Tuning a minibinder against a phosphatidylethanolamine-binding protein

The target is the phosphatidylethanolamine-binding protein of Pomacea canaliculata.

Target sequence: MVKYPGGIDVTPGMVLTPTQVKDKPDVSFNADPDSYYTLIMHGTLSFGEIQHWLVVNIPGGDVTKGEEMTAYRGSGPSEGTGLHRYIFLVYRQSGKQEFDIPLIPFNRRQARRNHKVRTLVVRYGLQELVAGNFYQAEYDDYVPIARSTLVD

Starting binder sequence: MKKIEKFIKKELKKLTAQEILEFFFKMITLLDFLENKDLKKKFEEELGDIKNKKVKKLIKAVLKLFKKYKVSLQEASQILAEAFIKVYYKKLNR

Co-folded model of the target and the binder:
């Protein structure tokens, strides 16, 4: 379950605005309390995959207790390009482990480019995809506001 | 459109919950790569990375149907979302 502020419960394929998804959602899933999880949010843009959020070593399904490696950044699709898809994936880890991944703060965009989900899956042994969801979004007036917070 | 959706729902019922998730989100990713010729290499890499043969066969079959009936990216996304909701979420909410 992906729940955005304002009482928005994401159903697969739901059309939302960048304004509605500007702040990180609550993410819940059916989790084993003794397991660790990786949450990935990514978008698919004209140049490939972009990473919007990465939280690793999530204990028992409480995303707030995980290690946020890539800070949440909501949808920012370009004007006139139509609807884009934004995908959430949750993988079960083989155990708690060290992720040797650079931290990406909320105000950086270039480091988010070219992140393949499969690269993470293979490198860190993420064996089981346990949950997923997605929404669609197109440009709205929040996009230029969001882009003004970027330093790169 | 209903014909493709009915086929997908029927085939997904034969899969485990994990296989359904893999199919669905691999399909969404692959569709975005398919629409952009500059991403053809990434499309082929992502398709080749699928290890589950049942999932890979179903993905290829559905991609063929989308091409045969000239299904747009938006239409394909809707078909997949509706099939996923009816099959996977129903299993979760039983």

All structures and outcomes described here are computed predictions, and none has been checked by experiment.

What does F84A do to the starting binder? It is predicted to impair binding. F84, in the binder's helix 5, rests against target P12, and with alanine there the binder can no longer be placed reliably. Aromatic rings pair well with proline, so a lone methyl group probably leaves too little nonpolar surface. F84 stays.

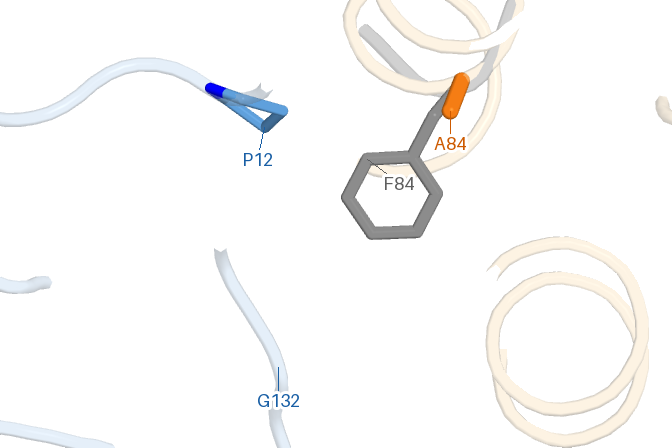
Binder mutation F84A beside target P12 and G132, with the old side chain gray, the new one orange and target residues blue. Only one of the repeated predictions is pictured each time, with dashes for its possible hydrogen bonds; the discussion ignores those that don't recur across predictions.

How does I28M fare? It is expected to hurt. I28, in binder helix 2, lies against R85, I87 and F134 on the target's strands, whereas the methionine variant has no dependable docking position. Both side chains are hydrophobic, which suggests that isoleucine's compact, branched shape matters here. The mutation is dropped.

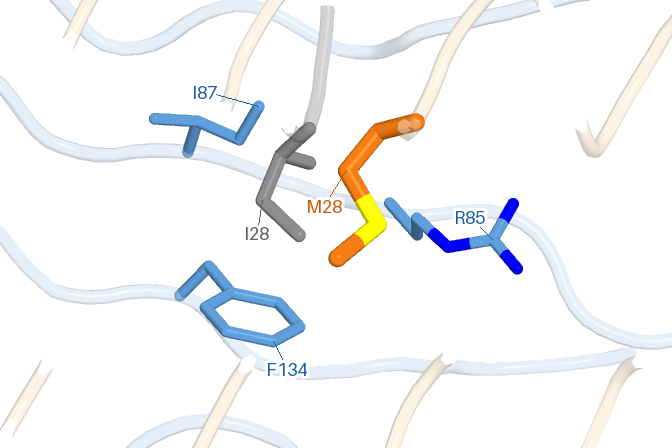
Binder mutation I28M with target R85, I87 and F134.

What is the effect of L39F? Predicted binding is essentially unchanged. This binder loop residue touches target S46 as either leucine or phenylalanine, and a small polar serine plausibly offers a larger ring little to gain. The starting binder remains the best design so far.

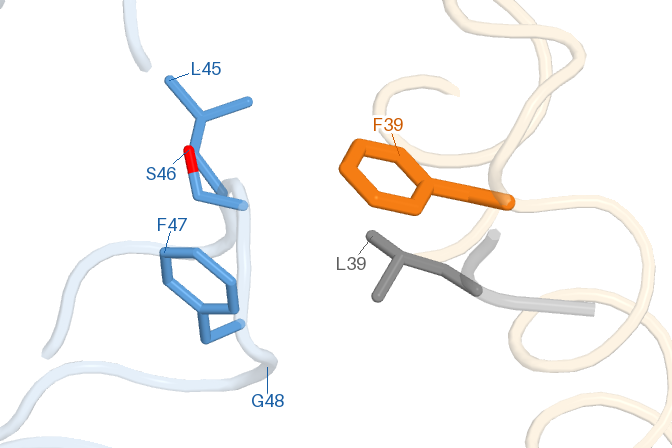
Binder mutation L39F beside target L45, S46, F47 and G48.

What happens with E46R+A81D? The pair is predicted to impair binding, and it is set aside. Binder E46, in helix 3, sits near the like-charged target E49, while binder A81, in helix 5, nestles against target P12 and F134. Arginine could relieve the repulsion, but aspartate would bring a charge onto a nonpolar patch. That cost may dominate, though the variant yields no trustworthy complex and neither mutation is tried alone.

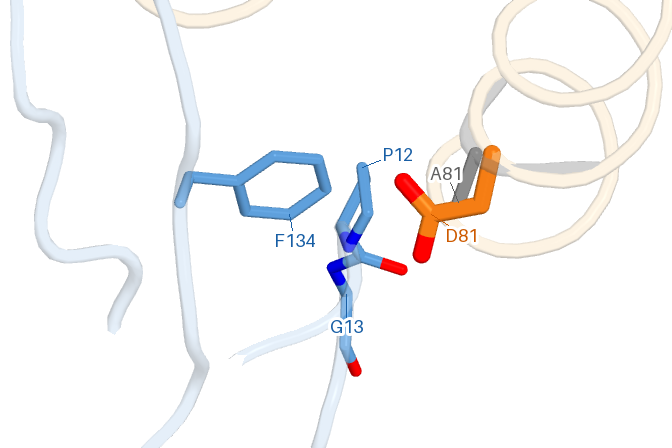
Binder mutation A81D near target P12, G13 and F134, with the variant laid onto the earlier design's pose.

How does D32Y+Q74Y+A81L compare? It is expected to hurt badly. In the starting binder, D32 of helix 2 hydrogen-bonds to target T44 and forms a salt bridge with target R85, Q74 of helix 5 touches target L83, and A81 fits against target P12 and F134. All three replacements are bulkier, and the variant finds no convincing fit. Crowding or the loss of D32's charge could be responsible. None of the three is kept.

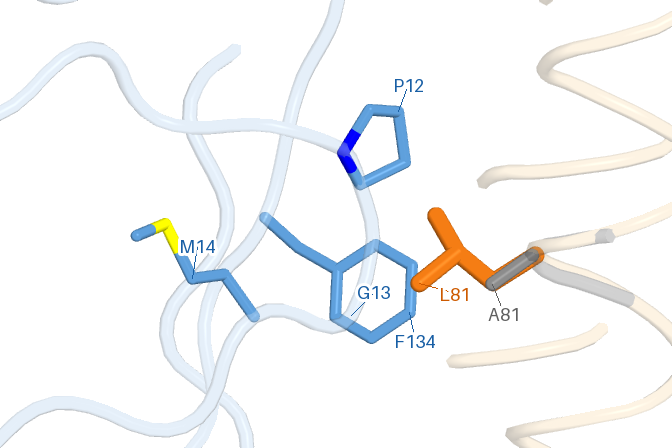
Binder mutation A81L near target P12, G13, M14 and F134, with the variant superimposed on the earlier design's pose.

What does F84L do? It leaves predicted binding about where it was. Leucine maintains the contact that binder F84 makes with target P12. Taken with F84A, this suggests that the position needs hydrophobic reach more than an aromatic ring. With no gain, F84 is retained.

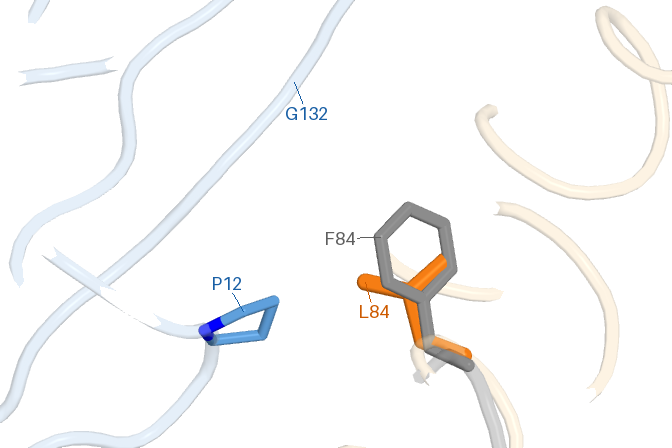
Binder mutation F84L with target P12 and G132.

What follows from L73P? It is predicted to improve binding. Both leucine and proline at this helix 5 position merely graze target R85, so the differences lie elsewhere. Binder Q74 gains a hydrogen bond to target R85, binder S77 settles against that arginine, and binder F33 meets target T44. Meanwhile, binder F25 and I28 lose touch with target F134 and R85, respectively, and binder D32 loses its hydrogen bond to target T44. Proline restricts the backbone and may adjust how the helix sits. The L73P variant becomes the best design so far.

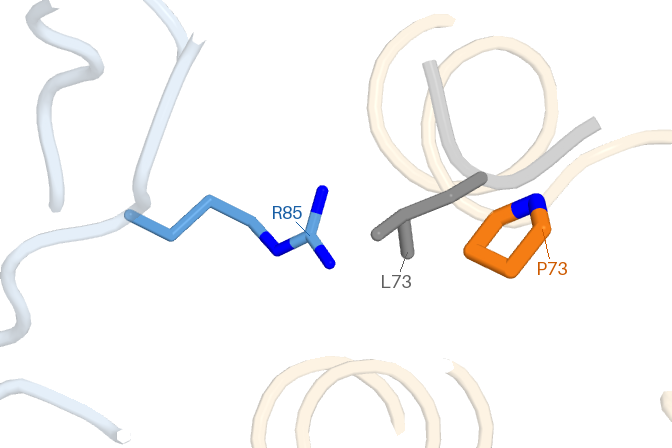
Binder mutation L73P beside target R85.

With P73 in place, what does L39Y+D49N+Q74Y do? This step is expected to hurt. Beforehand, binder L39 touches target G48, binder D49 in helix 3 forms a salt bridge with target R118, and binder Q74 hydrogen-bonds to target R85 and Q136. None of the replacements holds a lasting contact. The binder shifts, and its E45 also loses a salt bridge to target K116. Giving up these polar links is a likely cause, and the mutations are discarded.

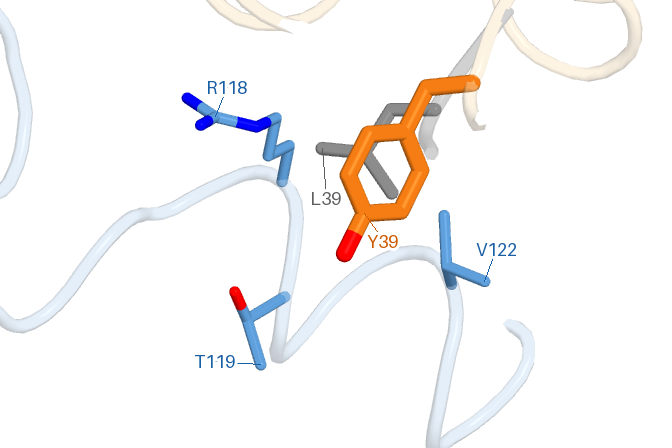
Binder mutation L39Y with target R118, T119 and V122, with the old binder laid onto the new pose.

How does F33I+N36D turn out? It is predicted to impair binding and is not carried forward. Binder F33, in helix 2, reaches target T44 and E49, which the smaller isoleucine fails to do consistently. Binder loop position 36 still touches target S46 as aspartate, but the salt bridge from binder E45 to target K116 disappears. Either the missing ring or the added charge could contribute.

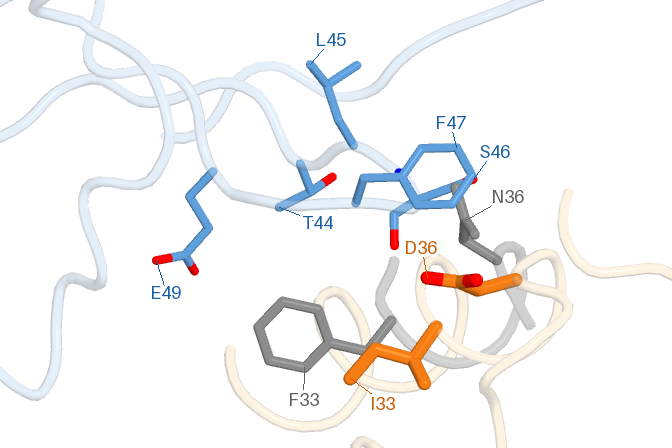
Binder mutations F33I+N36D with target T44, L45, S46, F47 and E49.

What comes of F25M+T29F? Together they are expected to help. In binder helix 2, M25 preserves the old phenylalanine's contacts with target I87, L89, G132 and N133 and adds L129. One turn along, T29 only brushes target H42, E49 and I87, whereas F29 sits firmly against H42 and I87. The pair probably covers the target's strands more fully, although the two contributions cannot be separated.

Elsewhere, binder D32 regains its hydrogen bond to target T44 and binder S77 meets target F134. Binder F33 and N36 loosen from target T44 and S46, and binder Q74 loses its hydrogen bond to target R85. The best design so far now carries F25M+T29F+L73P.

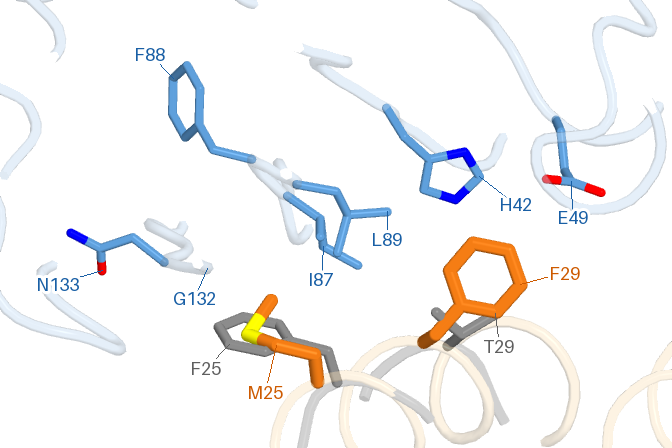
Binder mutations F25M+T29F with target H42, E49, I87, F88, L89, G132 and N133.

What does Q18N+M25L+N36D do to this design? It is predicted to impair binding severely. Binder Q18, in helix 2, hydrogen-bonds to the backbone of target L129, which the shorter asparagine scarcely reaches. Binder L25 keeps target L89, L129 and G132 but loses I87 and N133, and binder position 36 gives up a faint contact with target S46. Reduced reach at 18 and 25 is a plausible explanation. All three mutations are dropped.

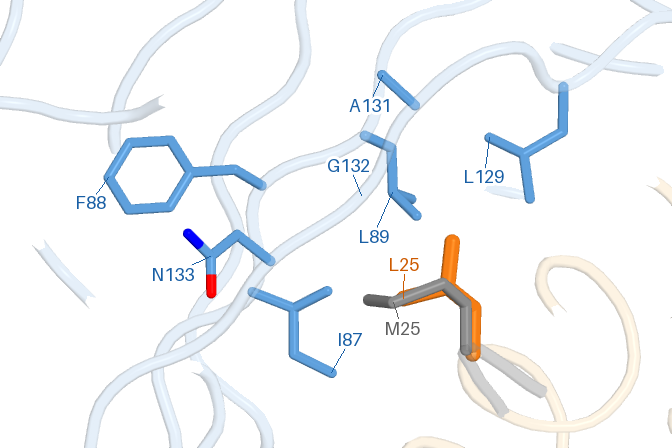
Binder mutation M25L among target I87, F88, L89, L129, A131, G132 and N133.

What about S77T alone? It is expected to make little difference. Threonine, with its extra methyl group, keeps this helix 5 position against target F134 and adds Q136. Binder Y89 picks up target P12, but binder F24 and A81 lose that proline, and F24 also leaves target F134. The gains and losses appear to cancel, so the best design so far is unchanged.

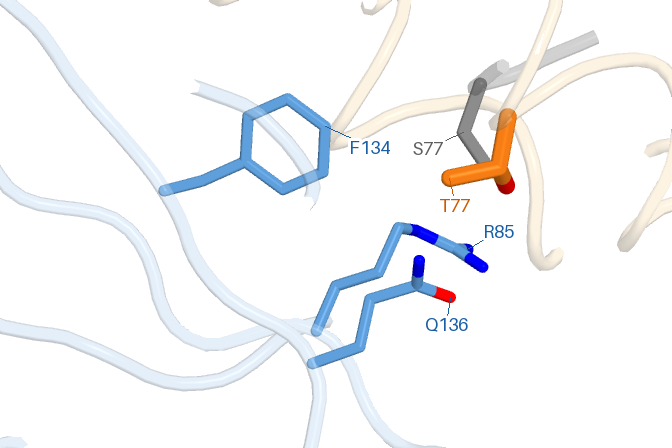
Binder mutation S77T with target R85, F134 and Q136.

How does M25Q+E45L+F84V fare? It is expected to hurt greatly, and no reliable bound arrangement emerges. Binder M25 lies among target I87, L89 and L129, nonpolar surroundings that should suit glutamine's amide poorly. Valine may also be too short to replace binder F84 against target P12. Binder E45 has no persistent target partner at this stage, which makes the other two mutations likelier causes. The variant is set aside.

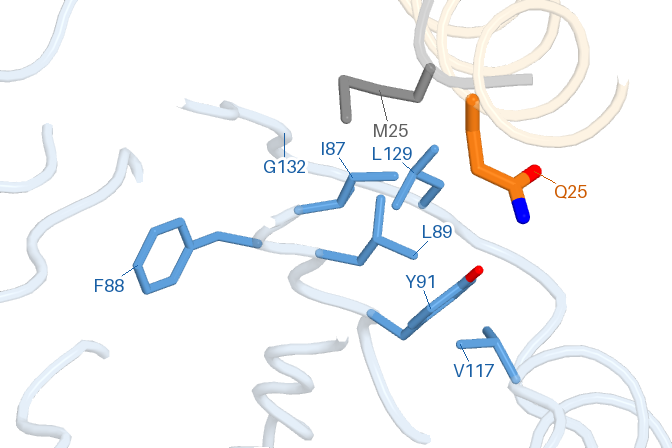
Binder mutation M25Q with target I87, F88, L89, Y91, V117, L129 and G132.

What is the result of N36F+Q74L+F84V? The combination is predicted to impair binding sharply and is not kept. Binder position 36 goes from skimming target S46 to lying against S46 and F47, and binder position 74 touches target L83 as before. Binder V84, however, loses target P12. That fits the apparent need for reach at 84, though replacing two polar side chains with hydrophobic ones may carry its own cost.

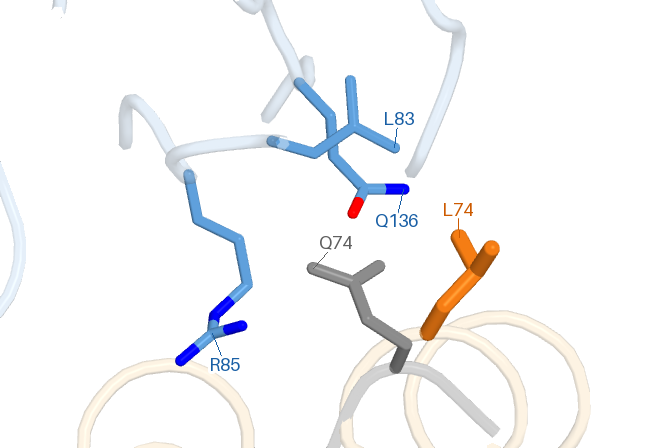
Binder mutation Q74L with target L83, R85 and Q136.

Where does Q18N+F33L+E46S lead? It is expected to hurt a great deal, and it is discarded. Here binder N18 retains the hydrogen bond to the backbone of target L129, binder position 33 has no stable contact before or after, and binder S46 removes a like charge near target E49. Binder P73 and T77's predecessor S77 even gain hydrogen bonds to target R85. The contacts do not explain this result.

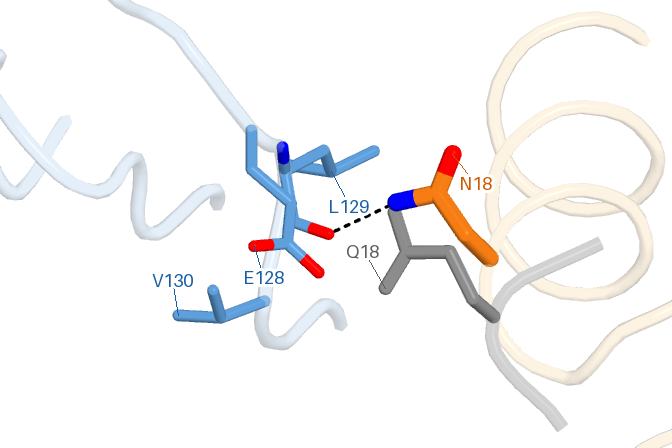
Binder mutation Q18N beside target E128, L129 and V130.

What happens with F29A+E35Y+E45D? These mutations are predicted to impair binding. Binder F29 presses on target H42 and I87, whereas alanine only grazes I87, and binder S77 also loses target F134. Binder position 35 has no regular partner either way, and binder D45 gains just a glancing contact with target R118. Removal of the ring seems the likeliest cause, though it is not isolated. The best design so far stands.

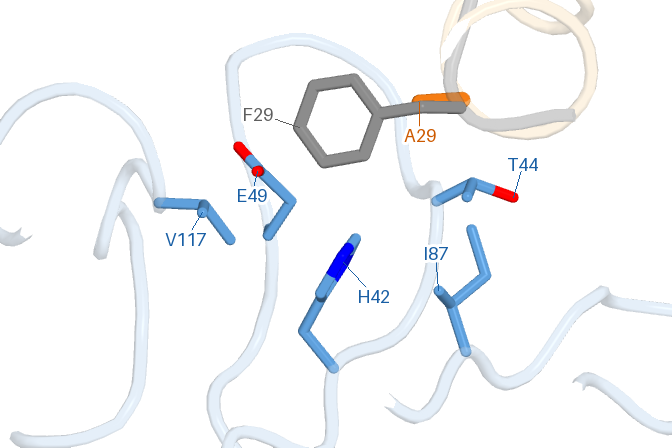
Binder mutation F29A with target H42, T44, E49, I87 and V117.

What does M1N+D32N+S77T do? It is predicted to improve binding, and all three mutations are kept. Binder position 1, in a loop, has no lasting target contact in either form. Binder D32 has a hydrogen bond to target T44 and a salt bridge to target R85, whereas N32 lies against both and hydrogen-bonds to the arginine's backbone and side chain. Binder T77 keeps target F134, adds Q136, and both touches and hydrogen-bonds to R85.

Binder F29, F33 and L39 also gain target G43, T44 and F47, respectively, while binder Q18 loses its hydrogen bond to target L129 and binder F24 leaves target P12 and F134. Since S77T alone is neutral, the benefit may come from N32, whose amide can both donate and accept hydrogen bonds, or from the mutations acting together.

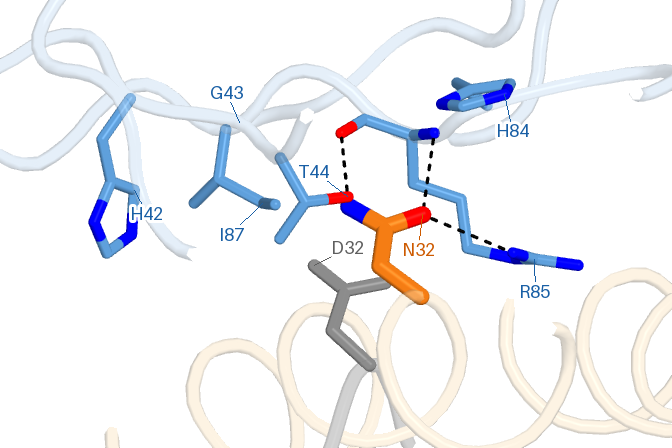
Binder mutation D32N with target H42, G43, T44, H84, R85 and I87.

The best design overall carries M1N+F25M+T29F+D32N+L73P+S77T. Its interface is modelled with confidence, and it is predicted to bind far better than the starting binder.

Final binder sequence: NKKIEKFIKKELKKLTAQEILEFFMKMIFLLNFLENKDLKKKFEEELGDIKNKKVKKLIKAVLKLFKKYKVSPQEATQILAEAFIKVYYKKLNR

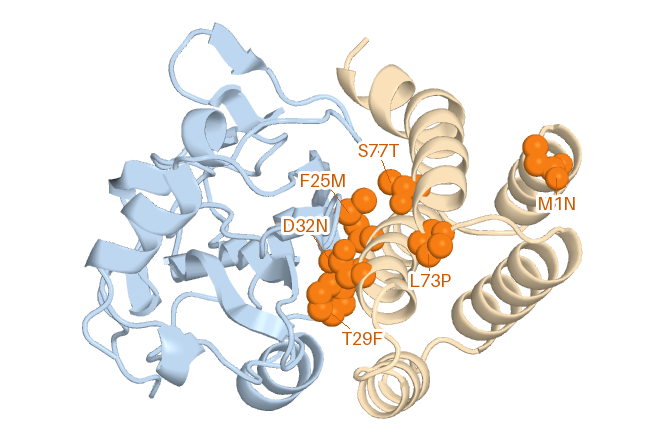
The whole final complex, with the target pale blue, the binder pale orange and side chains that differ from the start as orange spheres.

The predictions favor a binder that lays a hydrophobic face of helix 2 across the target's strands. Binder L21 covers target L129, V130 and A131, a flexible M25 reaches target I87 and L89, a branched I28 meets target I87 and F134, and an aromatic F29 covers target H42 and I87. In binder helix 5, they favor a small alanine at 81 against target F134, and phenylalanine or leucine at 84 against target P12.

Around target R85, the preferred arrangement is polar, with hydrogen bonds from binder N32, T77 and the backbone of P73, plus a salt bridge from binder E35. Acidic binder residues at 45 and 49 complement target K116 and R118. The predictions argue against alanine at binder position 84 and methionine at 28. Less certainly, because these mutations come in groups, they also disfavor shortening Q18, leucine or glutamine at 25, shrinking the rings at 29 and 33, aspartate at 36, tyrosine or leucine at 74, bulk or charge at 81, and valine at 84.